A nanobody against a MmcQ/YjbR family DNA-binding protein

The site on this MmcQ/YjbR family DNA-binding protein from Bacteroidota is largely helical, with acidic side chains lying among nonpolar ones. A binder has to cover the greasy surface while compensating nearby carboxylates for the water they lose.

Target sequence: MIKFEEYQKMALSLAGATEQDHFDNPSFRVNNKIFGTYWEKDDKAMLRLSPEDQSVFCAYDENIFYPVKGKWGLQGATFVNLKLVKKKMFKDALNCAYNFMSKKSSPTAPKKKQSIR

Starting nanobody: DVQLVESGGGLVQPGGSLRLSCAASGRTSIIHWMGWFRQAPGKEREFIGAIFASSGNIYYALSEKGRFTISRDNSKNTLYLQMNSLRPEDTAVYYCAAKTIDRSVGITFELYWGQGTLVTVSS

All structures and outcomes here are computed, with binding predicted from a modelled interface and never measured. Numbering runs sequentially along each chain, without an antibody scheme. Each round mutates the best nanobody so far, called the parent sequence.

Round 1. CDR3 receives tyrosine in place of Lys99 and proline in place of Glu110. Lys99 hydrogen-bonds to target Ser50 and forms a salt bridge with Asp53, while Glu110 grazes target Lys113 and Ile116. The predicted effect is strongly positive, and both mutations enter the parent sequence. Tyr99 keeps the hydrogen bond and lies against target Ser50, Glu52 and Asp53; Pro110 makes no lasting contact. The ring may cover this polar patch better, though this round cannot separate the mutations.

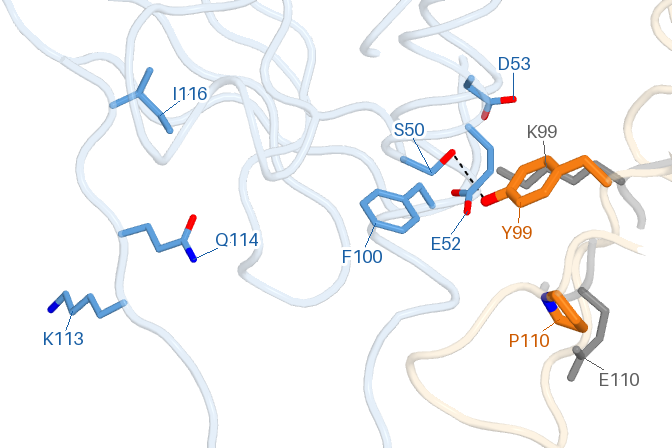
Tyrosine in place of Lys99 and proline in place of Glu110, with target Ser50, Glu52, Asp53, Lys113 and Ile116; old side chains are gray, new ones orange and target residues blue. The close-ups each come from a single predicted structure, whose polar contacts are dashed; the description keeps to bonds found in a majority of the models.

Round 2. Leucine goes in place of CDR3 Phe109, which rests on target Phe100 and Lys103. The variant probably ranks worse and is set aside. Leucine has no steady partner on the target, perhaps because it lacks the ring's reach.

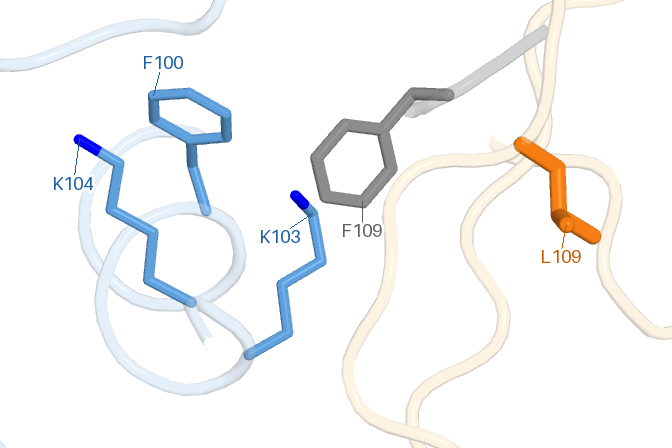
Leucine in place of Phe109, with target Phe100, Lys103 and Lys104.

Round 3. The mutation is lysine in place of Tyr99, which contacts target Ser50, Glu52 and Asp53. This nanobody is predicted to bind far more weakly. Lysine touches target Glu52 and pairs with Asp53 but lacks the Ser50 hydrogen bond. Since binder Pro110 remains, the comparison isolates tyrosine, which appears to be worth more here than a salt bridge.

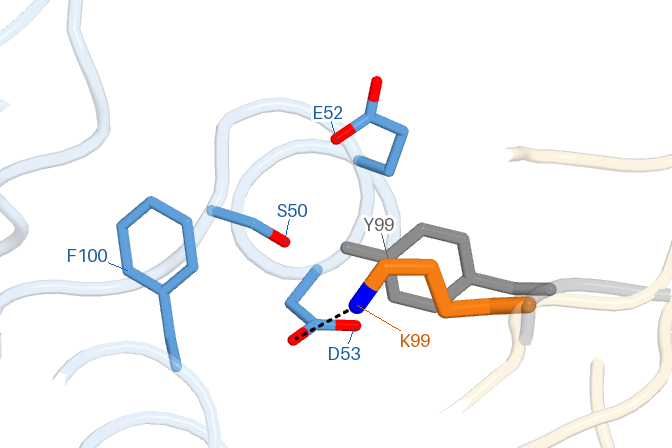
Lysine in place of Tyr99, with target Ser50, Glu52 and Asp53.

Round 4. CDR2 takes valine in place of Ile58, which has no persistent contact with the target. The design ranks better and becomes the parent sequence. Valine makes no steady contact either, but binder His32 gains a hydrogen bond to target Asp53, and binder Phe52 leaves target Val56. An indirect adjustment is possible, though the contacts give no clear explanation.

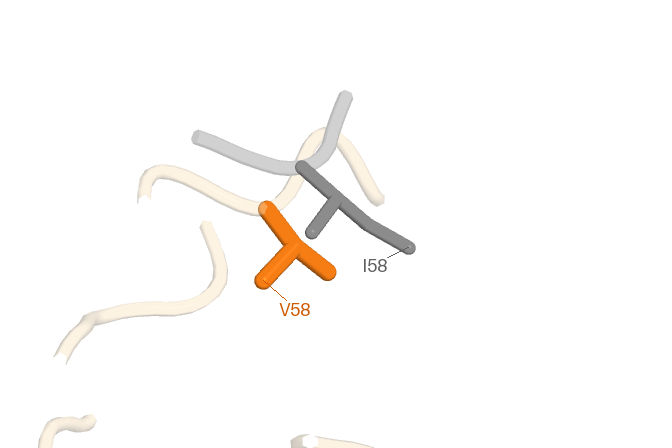
Valine in place of Ile58, with no target residue near enough to draw.

Round 5. Threonine stands in place of CDR2 Ser55, a hydrogen-bond partner of target Asp92. The mutation is predicted to destabilize the complex greatly. The bond survives, but the pose shifts, parting binder Tyr99 from target Asp53 and binder Ile107 from target Lys103. The added methyl group may be hard to fit in the original arrangement.

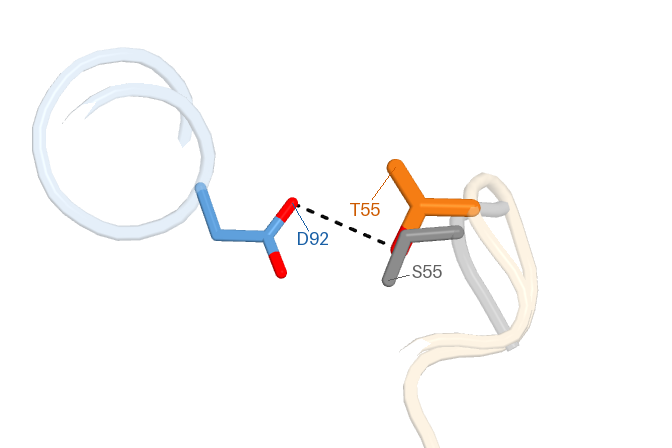
Threonine in place of Ser55, with target Asp92.

Round 6. This round combines arginine in place of Tyr99 with leucine in place of Arg103, both in CDR3. The tyrosine contacts target Ser50, Glu52 and Asp53, and Arg103 hydrogen-bonds to target Asn99. Together they rank far worse. In a shifted pose, Arg99 bonds to target Ser50 and Asp53, while Leu103 meets target Tyr98. A cation again seems a poor substitute for the ring, but either mutation could be responsible.

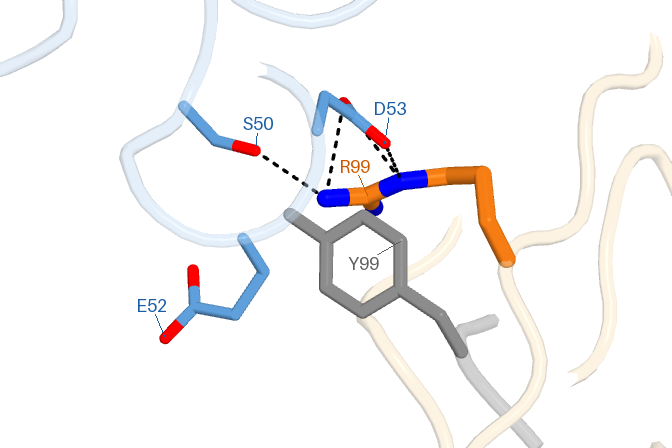
Arginine in place of Tyr99, with target Ser50, Glu52 and Asp53.

Round 7. Arginine goes in place of CDR2 Tyr59, which nestles among target Val56, Phe57, Tyr60, Met89 and Asp92 and hydrogen-bonds to the last. Much weaker binding is predicted. The nanobody adopts a different pose, with Arg59 forming a salt bridge to target Asp53. A charged group probably cannot replace the ring in that mostly nonpolar patch.

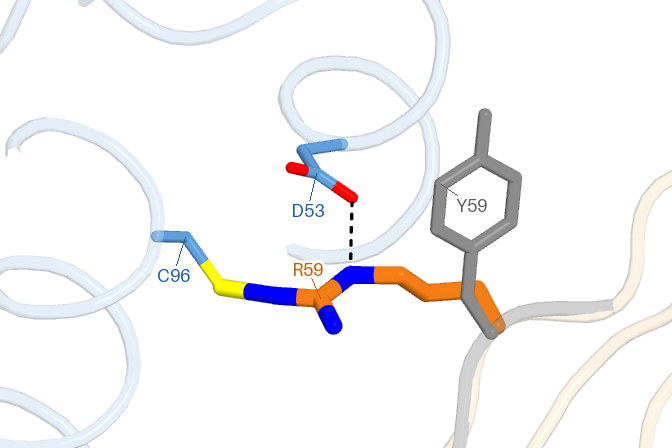
Arginine in place of Tyr59, with the old binder laid onto the new pose beside target Asp53 and Cys96.

Round 8. CDR1 receives isoleucine in place of Trp33, which covers target Glu52 and Val56 and hydrogen-bonds to Asp53. The predicted effect is strongly negative. Isoleucine only brushes target Asp53 and Val56, and the pose moves. The likely cost is losing both the indole's broad face and its NH donor.

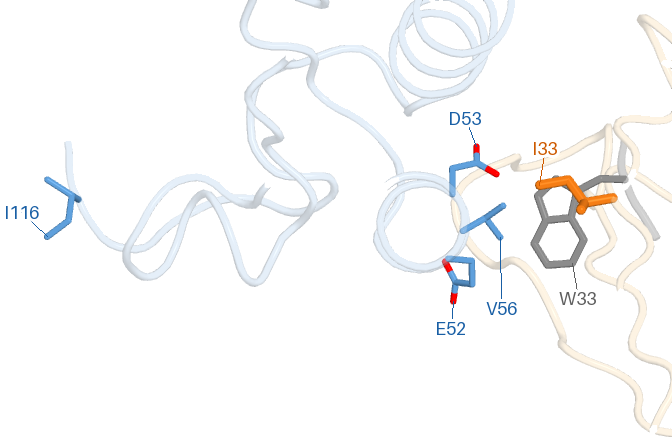
Isoleucine in place of Trp33, with target Glu52, Asp53 and Val56.

Round 9. The mutations are serine in place of CDR2 Ala50, which touches target Val56, and leucine in place of CDR3 Ile107, which touches target Ser102 and Lys103. The pair ranks worse. Leucine keeps the same partners, whereas serine scarcely meets Val56. A hydroxyl may suit that nonpolar neighbor poorly, but neither mutation is tested alone.

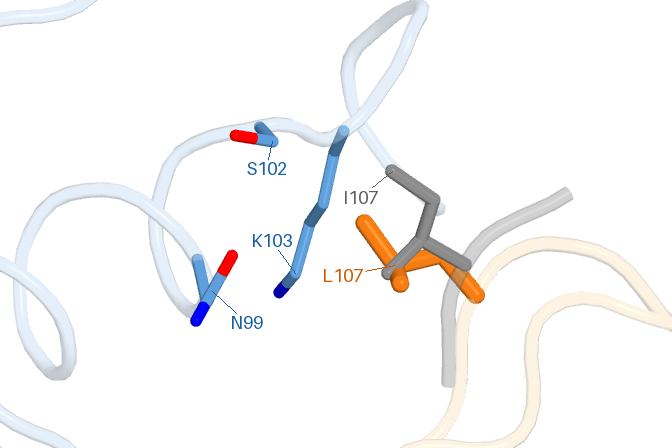
Leucine in place of Ile107, with target Asn99, Ser102 and Lys103.

Round 10. Isoleucine is tried in place of Arg103, which hydrogen-bonds to target Asn99. The variant is predicted to bind more weakly. Isoleucine finds no stable contact, and binder Ile107 and Phe109 lose their respective contacts with target Lys103 and Phe100. Arginine's long polar side chain may help tether this stretch of CDR3.

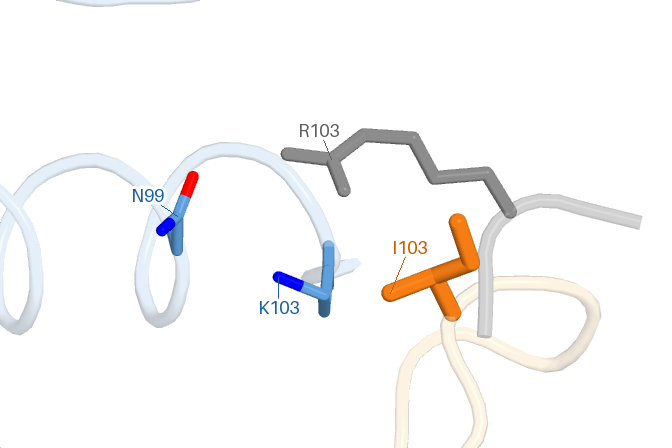
Isoleucine in place of Arg103, with target Asn99 and Lys103.

Round 11. CDR3 takes phenylalanine in place of Leu111, which skims target Glu52, Ser115 and Ile116. The predicted effect is about neutral, so the parent sequence stays. The ring settles against target Glu52, apparently adding little that leucine does not already supply.

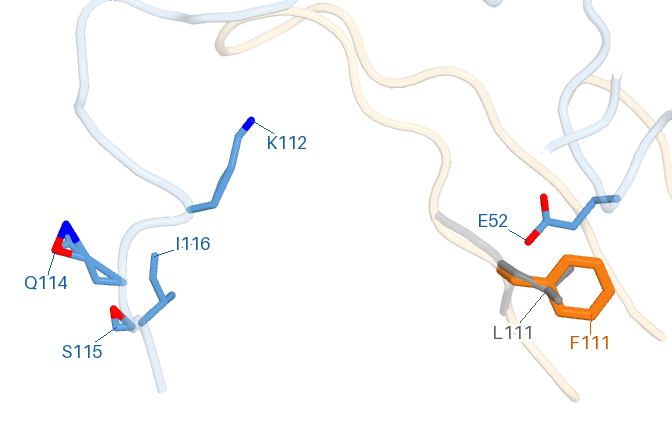
Phenylalanine in place of Leu111, with target Glu52, Ser115 and Ile116.

Round 12. Asparagine goes in place of Tyr99, which bonds to target Ser50 and lies along Glu52 and Asp53. The design ranks far worse. The new amide hydrogen-bonds to target Asp53, but the pose shifts and tyrosine's other contacts disappear. A short polar side chain seems unable to fill the ring's space.

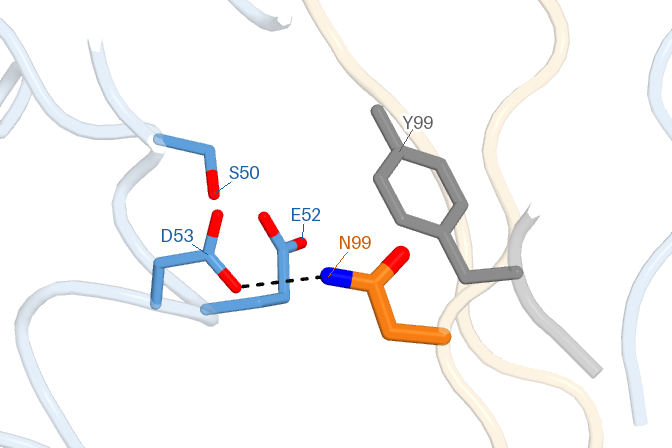
Asparagine in place of Tyr99, with target Ser50, Glu52 and Asp53.

Round 13. The mutation is lysine in place of Leu111, at the fringe of target Glu52, Ser115 and Ile116. It is predicted to destabilize the complex. Lysine only grazes target Glu52, forming no salt bridge, and binder Tyr99 loses contact with target Asp53. Given that phenylalanine is tolerated, the position may prefer nonpolar bulk.

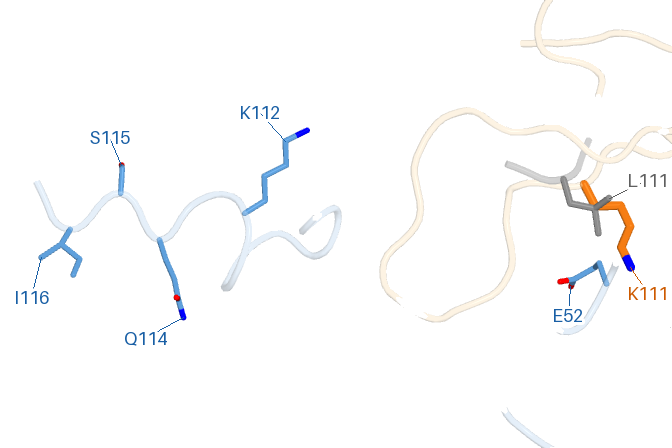
Lysine in place of Leu111, with target Glu52, Ser115 and Ile116.

Round 14. CDR3 receives lysine in place of Tyr99 and leucine in place of Tyr112. Tyr99 engages target Ser50, Glu52 and Asp53, while Tyr112 has no regular target partner. The predicted effect is large and negative. Lys99 bonds to target Ser50 and Asp53 in a shifted pose, and Leu112 remains unengaged. Losing Tyr99 could suffice, as in round 3, so the leucine's share is unknown.

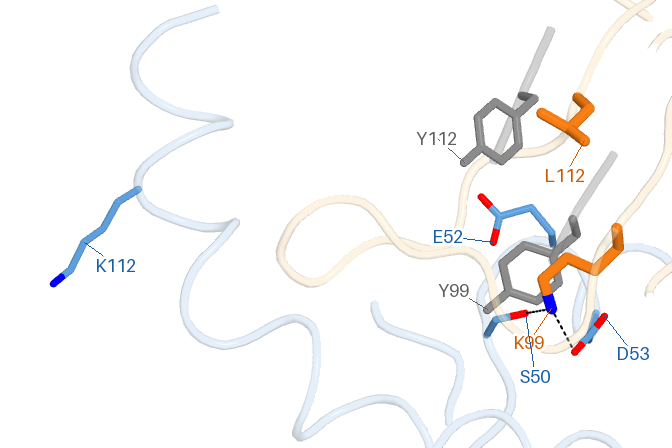
Lysine in place of Tyr99 and leucine in place of Tyr112, with target Ser50, Glu52, Asp53 and Lys112.

Round 15. Histidine in place of Tyr59 accompanies phenylalanine in place of Tyr99. Tyr59 spans the nonpolar patch and bonds to target Asp92; Tyr99 bonds to target Ser50 beside Glu52 and Asp53. The result is predicted to bind far more weakly. His59 retains target Met89 and the Asp92 bond but loses Val56, Phe57 and Tyr60. Phe99 keeps its packing without the hydrogen bond. Either the smaller ring or the missing hydroxyl could contribute.

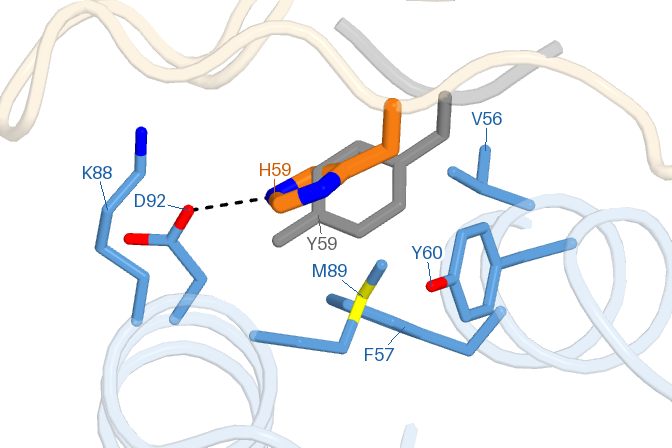
Histidine in place of Tyr59, with target Val56, Phe57, Tyr60, Met89 and Asp92.

Round 16. Asparagine stands in place of Leu111, which lightly touches target Glu52, Ser115 and Ile116. This variant ranks far worse. Asparagine holds no target contact, the pose shifts, and binder Tyr99, Ile101 and Ile107 each lose packing. Nonpolar bulk here may support the shape of CDR3, since direct contacts hardly explain so large a change.

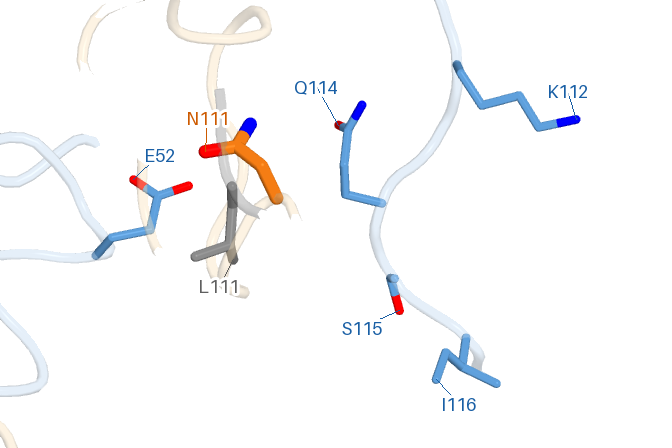
Asparagine in place of Leu111, with target Glu52, Ser115 and Ile116.

The best design is the parent sequence from round 4, with valine in place of Ile58, tyrosine in place of Lys99 and proline in place of Glu110. It is predicted to bind far more tightly than the starting nanobody, and its interface is modelled with confidence.

Final nanobody: DVQLVESGGGLVQPGGSLRLSCAASGRTSIIHWMGWFRQAPGKEREFIGAIFASSGNVYYALSEKGRFTISRDNSKNTLYLQMNSLRPEDTAVYYCAAYTIDRSVGITFPLYWGQGTLVTVSS

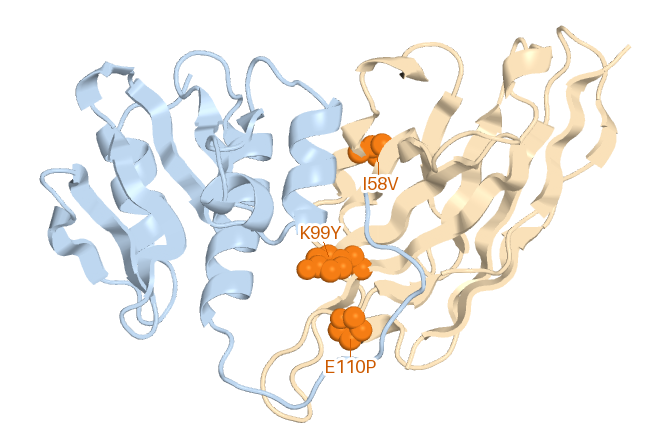
The whole final complex, with the target pale blue, the binder pale orange and side chains that differ from the start as orange spheres.

Against this target, the predictions favor aromatic side chains that both cover surface and form a hydrogen bond: binder Trp33 with target Asp53, binder Tyr59 with target Asp92 and the adjoining nonpolar patch, and binder Tyr99 with target Ser50. Around these, they favor a nanobody with a small serine at 55, valine at 58, arginine at 103, probably phenylalanine at 109, and leucine or phenylalanine at 111. They argue against trading the central rings for cations or smaller side chains, even when a salt bridge forms, and against branching at binder position 55 or a polar side chain at 111.